Q: The target is an ATPase from Sphingomonadales, possibly a single domain of it: MRCILPALVMAAAPAAADVKVSDTGFVVENKAIVSAAPDTVWAALVAPARYWNPDHSYSGKAENFTLDAKAGGCFCEALPGGGSVEHMRVVFAVPGSTLRLVGGLGPLQSEGVAATLTWTLKLASGGTEITQTYVVGGHMRVDVPATAPVVGQVLNEQLTRLAALFSRD

The starting minibinder is: MSKFMKNIIKMIKEKGLGEEEFEELIKEKDEESIEKAIRIILKLLNGENDEFEKYFKPFLKKKILEAYE

Predicted structure:
């Protein structure tokens, strides 16, 4: 049994994604602890251009991401030639606490899914505990047990990149 | 080798997609071998479509390159 006990004390290196698959979809949960206060983390969270990996964009450029952090707001990407992508839409936003979006994160947009991404920021000793939860249900043509860990690792990467804004040397 | 990649290899074996070929490809790490390894993973995911492939291919390439670092 490989234990990850000591590694979990290191706030800037989140563990592998926690992924649970069912007959109707899957759930991803990722966590990280950072030394910044919740309001400071919130400011970065709602600015995805600062942390979202451009390899997971259609334009290839992080500066084309925007997020309007209010109910009905877009987590969107501008494309060359006037095109656009809605990666997700905001359905709930409490600054410094909770951001909830619905959407397929691009690759699941062509599938018959209902998918909800929730970011929760909780005050922790000396900083903030960030929880990232993605709940996906519906009809998918992809192999769900194989795909869910891939999605989980991509989401974990975005959380890791967000966290790195606060704990880089 | 990461837990993610070990899980991928296990699933390739369970689905009969050529576990031994895949393991050899990720050790070789030349451009052609990486592309073939990505194809096997995309078949595993039933995700051989333009949108899915574009979104995940850079991530998968990174994971293949890291496998025997």
């Amino acid at each position: 049994m490989r234990c990850i006990l000591p590694a979990l004390v290191m706030a800037a290196a989140p563990a592998a994604a926690d992924v649970k698959v069912s007959d109707t979809g899957f759930v991803v949960e990722n966590k990280a602890i950072v030394s910044a206060a919740p309001d400071t983390v919130w400011a970065a969270l709602v600015a995805p251009a600062r942390y979202w990996n451009p390899d997971h964009s259609y334009s290839g450029k992080a500066e084309n991401f925007t997020l309007d952090a209010k109910a009905g707001g877009c987590f969107c990407e501008a494309l060359p030639g006037g095109g656009s992508v809605e990666h997700m839409r905001v359905v709930f936003a409490v600054p410094g606490s909770t951001l909830r979006l619905v959407g397929g994160l691009g690759p699941l947009q062509s599938e018959g899914v209902a998918a909800t991404l929730t970011w929760t920021l909780k005050l922790a000793s000396g900083g903030t505990e960030i929880t990232q939860t993605y709940v996906v249900g519906g009809h998918m043509r992809v192999d769900v047990p194989a795909t869910a860990p891939v999605v989980g690792q991509v989401l974990n990467e975005q959380l890791t990149r967000l966290a790195a804004l606060f704990s880089r040397d | 080798m990461s837990k993610f990649m070990k899980n991928i290899i296990k699933m390739i074996k369970e689905k009969g997609l050529g576990e031994e070929e895949f393991e050899e490809l990720i050790k070789e790490k030349d451009e052609e071998s990486i592309e073939k390894a990505i194809r096997i993973i995309l078949k595993l995911l039933n995700g051989e479509n333009d949108e899915f492939e574009k979104y995940f291919k850079p991530f998968l390439k990174k994971k293949i390159l890291e496998a025997y670092e």

A: All the structures and binding changes here are computational predictions, not measurements.

Q: The binder's loop residue N46 hydrogen-bonds to the backbone of the target's R141 and rests against its V142. Does N46A damage the interface?

A: Yes, binding likely suffers, and the starting design stays. The mutant has no reliable predicted pose. Alanine's side chain cannot hydrogen-bond, so the lost link to the target's backbone is a plausible cause.

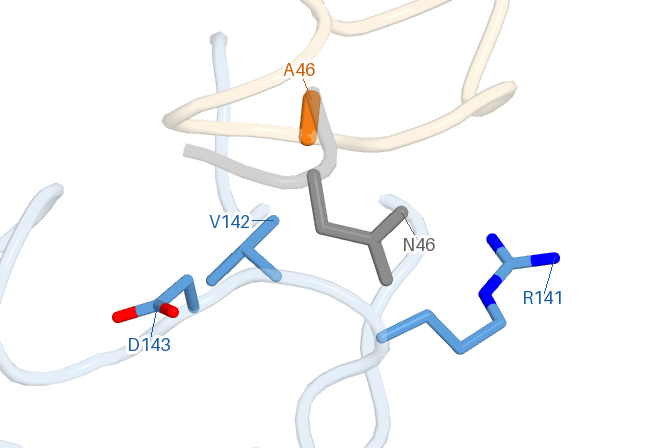
N46A near the target's R141, V142 and D143, with the old side chain gray, the new one orange and target residues blue. These views use one predicted model apiece and draw its polar contacts as dashes; the text follows the consensus of the predictions, so the two can differ.

Q: K62, in the binder's fourth helix, forms a salt bridge with the target's E157. What is the verdict on K62P: tighter, looser or the same?

A: Much looser, by prediction, with no dependable placement on the target. Proline removes the positive charge and lacks the backbone NH that a helix needs, so it may cost both the salt bridge and the local structure.

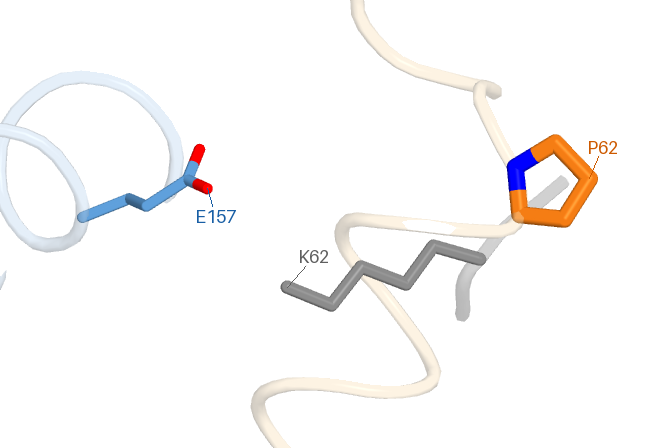
K62P beside the target's E157.

Q: P58, in the same binder helix, lies against the target's D55. How does the P58K mutant bind compared with the best design so far?

A: It is predicted to bind about as well, and is not kept. The lysine makes a salt bridge with the target's D55, and binder Y55 gains a hydrogen bond to the backbone of target H56, but binder F52 loses touch with target T147. These changes may cancel, or the new charge pair may be worth little in competition with water.

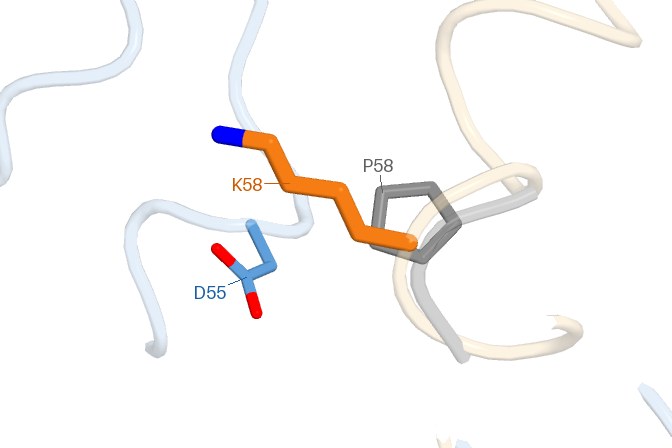
P58K beside the target's D55.

Q: L44, in the binder's third helix, sits against the target's A146. Does L44F leave affinity intact?

A: No, predicted affinity drops sharply, and the complex cannot be modelled with confidence. Both side chains are hydrophobic, so shape may be the issue: a rigid ring might not fit where leucine does.

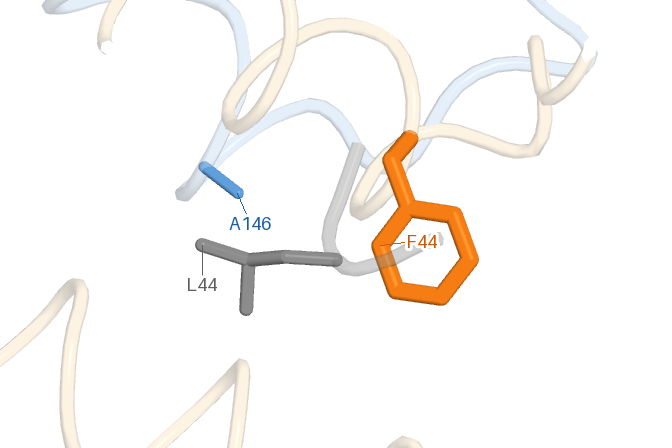
L44F laid onto the earlier design's pose, by the target's A146.

Q: Next door, binder L45 shares a backbone hydrogen bond with the target's D143 and packs against its A146, T147 and V150. Does L45M make the binder less sticky?

A: No, it is predicted to be stickier, and this mutant becomes the best design so far. Methionine keeps the same contacts. Elsewhere, binder E51 now meets target Y58, and binder K63 hydrogen-bonds to target Q153. A flexible, unbranched hydrophobic chain may let the binder settle more comfortably against this patch.

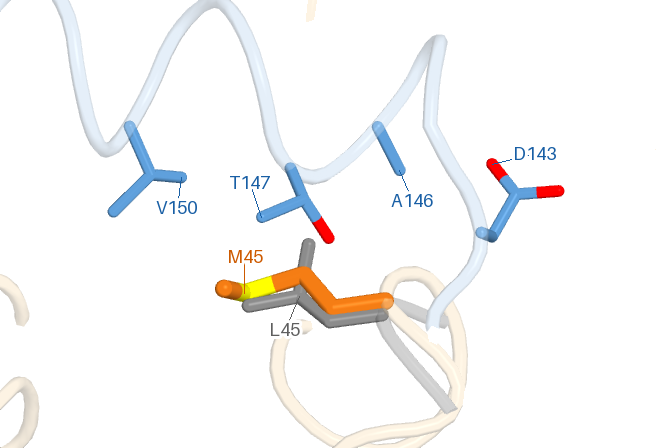
L45M among the target's D143, A146, T147 and V150.

Q: Binder L44 touches the target's A146, and F52, in the fourth helix, touches its P107 and V142. With L45M in place, do L44D and F52L together harm the interface?

A: Yes, binding likely suffers badly, and no trustworthy pose emerges. Aspartate brings charge to a nonpolar contact, while leucine offers less surface than phenylalanine. Either substitution, or both, could be responsible.

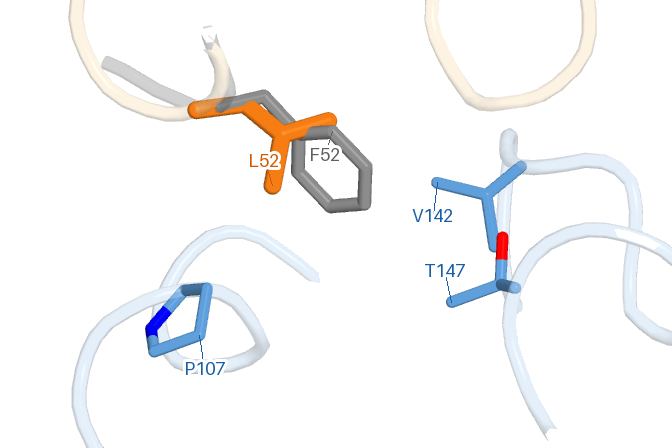
F52L, one of the paired substitutions, near the target's P107, V142 and T147.

Q: K54, in the binder's fourth helix, only grazes the target's Y58. Is K54W tighter, looser or the same?

A: Looser, in the prediction. The tryptophan does lie against the target's S57 and Y58, so the contacts do not explain the decline. Touching more of the target is not enough in itself.

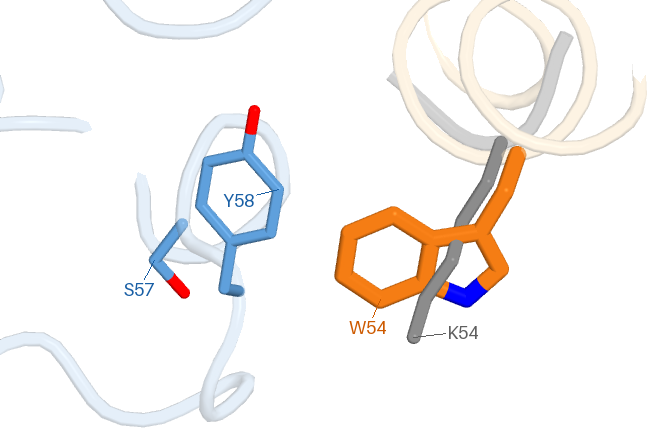
K54W beside the target's S57 and Y58.

Q: Binder M45 has the backbone bond to target D143 and covers target A146, T147 and V150. How does M45E compare with the best design so far?

A: It is expected to bind far more weakly, and its position on the target is uncertain. Glutamate would put a negative charge on a largely nonpolar patch, close to the target's acidic D143. Shedding water from that charge is probably costly.

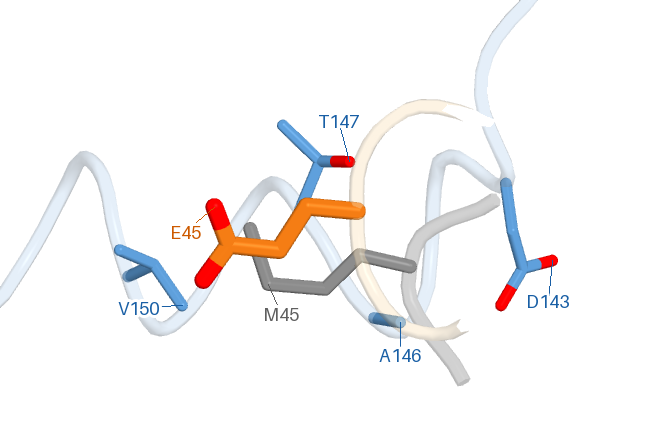
M45E among the target's D143, A146, T147 and V150.

Q: Now M45Q, at that same patch, comes with E51D. E51, in the binder's fourth helix, leans on the target's Y58 and hydrogen-bonds to it. Does affinity survive?

A: No, computed affinity falls steeply, with no convincing pose. Glutamine is close to methionine in size but polar, and the shorter aspartate may not reach the target's tyrosine. Their effects cannot be separated here.

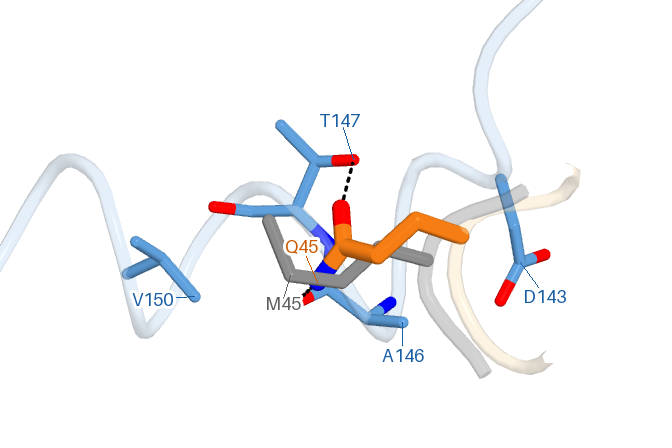
M45Q, one of the paired substitutions, by the target's D143, A146, T147 and V150.

Q: Does M45R, again replacing the binder methionine that covers target A146, T147 and V150, make the binder less sticky?

A: Yes, far less sticky by prediction, and the binding geometry is unresolved. Arginine might in principle pair with the target's D143, yet positive charge is as unwelcome as negative. The position appears to need a hydrophobic side chain.

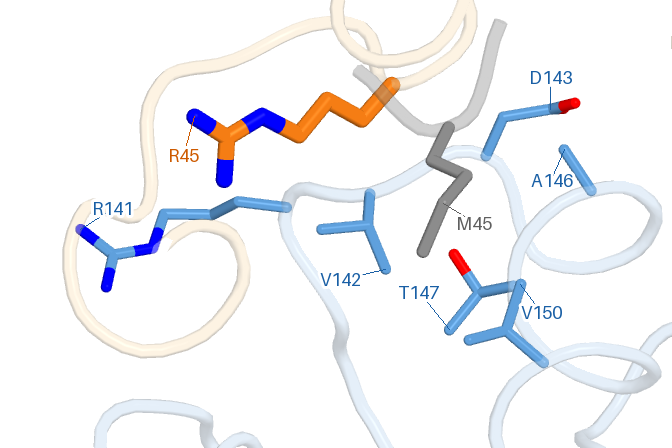
M45R near the target's R141, V142, D143, A146, T147 and V150.

Q: Binder L44 contacts target A146, while F59, in the fourth helix, contacts target H56, V150, Q153 and V154. Do L44A and F59Y together damage the interface?

A: Yes, binding likely suffers greatly, and the mutant cannot be placed reliably. Alanine may leave a gap, and tyrosine's hydroxyl may crowd a partly nonpolar site. The blame cannot be assigned to either alone.

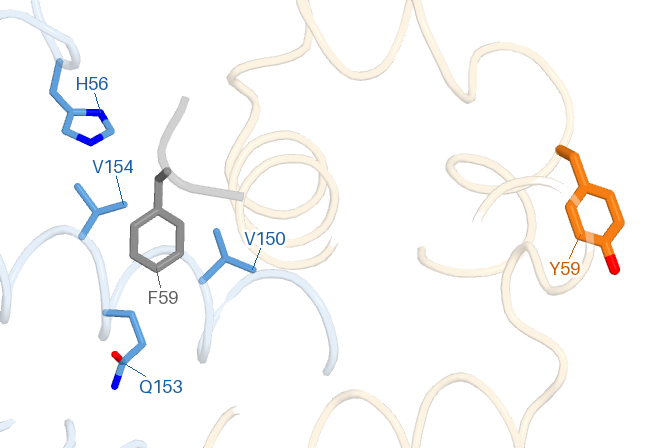
F59Y laid onto the earlier design's pose, by the target's H56, V150, Q153 and V154.

Q: F56, in the binder's fourth helix, packs against target P107, V150 and V154, and binder K62 pairs with target E157. What is the verdict on F56M with K62N?

A: Looser, as modelled. The methionine holds on to P107 but leaves the valines, and the asparagine hydrogen-bonds to target D55 in place of the salt bridge. Binder N46 and Y55 pick up target D143 and G106 respectively, while binder F4, E51 and K63 lose contacts. Thinner hydrophobic packing, the missing charge pair or both could account for it.

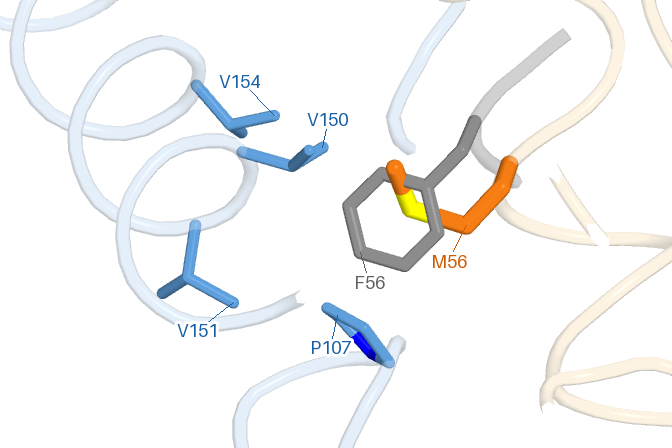
F56M near the target's P107, V150, V151 and V154.

Q: Take L44K with F59Q, replacing the binder's leucine on target A146 and its phenylalanine on target H56, V150, Q153 and V154. How does this mutant compare with the best design so far?

A: It is predicted to bind much more weakly. The lysine still touches A146. The glutamine hydrogen-bonds to H56 and lies against Q153 and V154, but loses V150. Binder F56 and K63 add packing on target V151 and Q153 respectively. Those gains probably cannot repay making both hydrophobic positions polar, though each substitution's share is unknown.

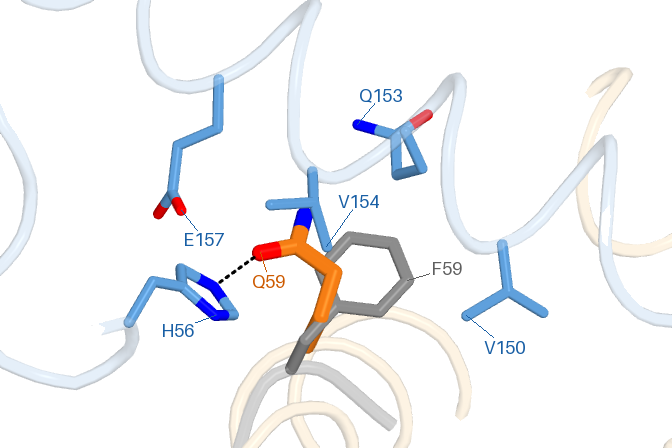
F59Q near the target's H56, V150, Q153, V154 and E157.

Q: F4, in the binder's first helix, rests on the target's P149, V150 and Q153. Does F4L leave affinity intact?

A: Yes, predicted affinity is about the same, and the substitution is not carried forward. Leucine reaches the same residues, although binder K63 loses its hydrogen bond to target Q153. An aromatic ring seems unnecessary here.

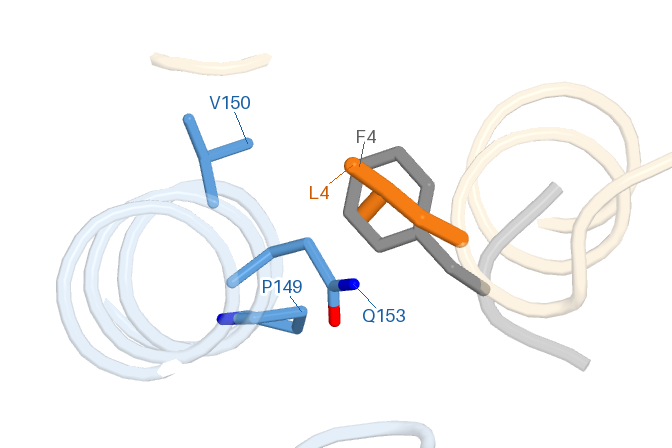
F4L against the target's P149, V150 and Q153.

Q: Binder F59 lies against target H56, V150, Q153 and V154. Does F59I alone make the binder less sticky?

A: No, it is predicted to be much stickier, and F59I joins L45M in the best design so far. Isoleucine gives up V150, keeps the others and reaches target E157. Its binder neighbors gain packing too: Y55 on target V154, F56 on V151 and K63 on Q153. A smaller side chain that is still hydrophobic may let the helix seat more closely. The glutamine mutant shared some of these gains, so the contacts alone do not explain the benefit.

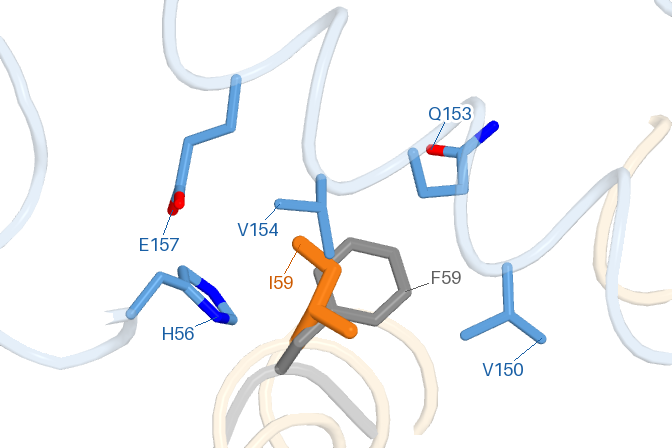
F59I near the target's H56, V150, Q153, V154 and E157.

Q: M11, in the binder's first helix, touches target P145 and A146, and binder P58 touches target D55. Do M11Q and P58S together damage the interface?

A: No, they likely benefit binding, and both enter the best design so far. The glutamine keeps the old packing and hydrogen-bonds to the backbone of P145 and A146. The serine hydrogen-bonds to D55, and replacing proline may also ease the helix. Either substitution could supply the gain.

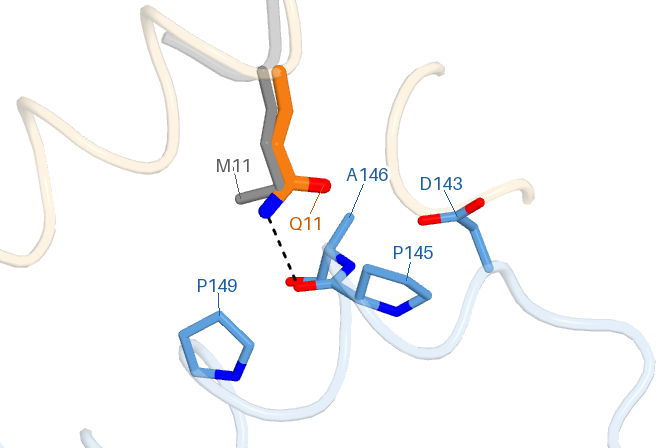
M11Q near the target's D143, P145, A146 and P149.

Q: In this updated binder, M45 still bonds through its backbone to target D143 and covers A146, T147 and V150. Is M45E now tighter, looser or the same?

A: Far looser, by prediction, again without a credible pose. The improvements elsewhere apparently cannot offset a charge on this nonpolar patch, so methionine stays.

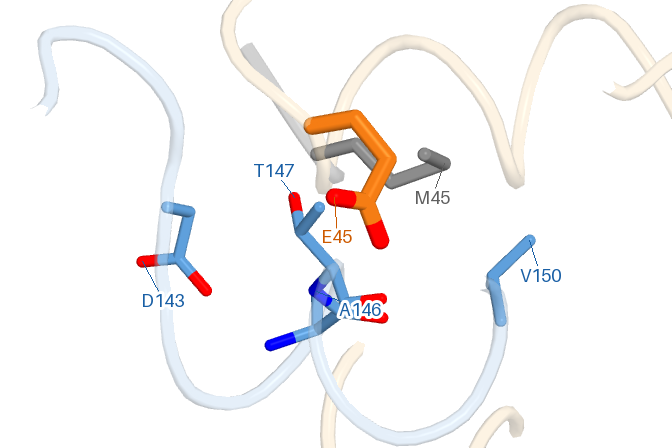
M45E laid onto the earlier design's pose, by the target's D143, A146, T147 and V150.

Q: Which design is best overall?

A: The one carrying M11Q, L45M, P58S and F59I. It has a confidently modelled interface and is predicted to bind far better than the start. Its sequence is: MSKFMKNIIKQIKEKGLGEEEFEELIKEKDEESIEKAIRIILKLMNGENDEFEKYFKSILKKKILEAYE

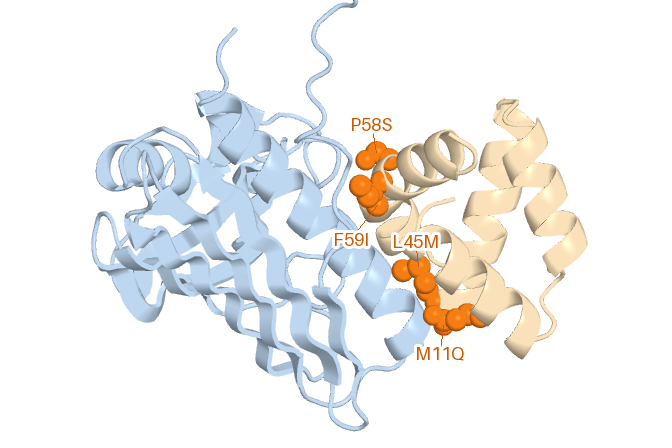
The final complex, with the target pale blue, the binder pale orange and the side chains that differ from the start as orange spheres.

Q: What does this target want from a binder?

A: The predictions favor well-fitted hydrophobic side chains along the target's helical face from A146 to V154. At binder position 45 they prefer methionine to leucine, and at 59 isoleucine to phenylalanine. They support keeping L44, while position 4 accepts leucine or phenylalanine. Binder F52, Y55 and F56 cover the target's P107, though the evidence for F52 and F56 comes from paired substitutions, and Y55 is never varied.

Around that core, they favor N46 for the target's R141 backbone and, as a pair, Q11 and S58 for its P145–A146 backbone and D55. Binder K15 keeps a salt bridge with target D143 but is also untested.

They argue against charge at binder position 45, phenylalanine at 44, tryptophan at 54 and proline at 62, and less directly against polar side chains at 44, 45 and 59. An extra contact or salt bridge does not by itself promise better predicted binding.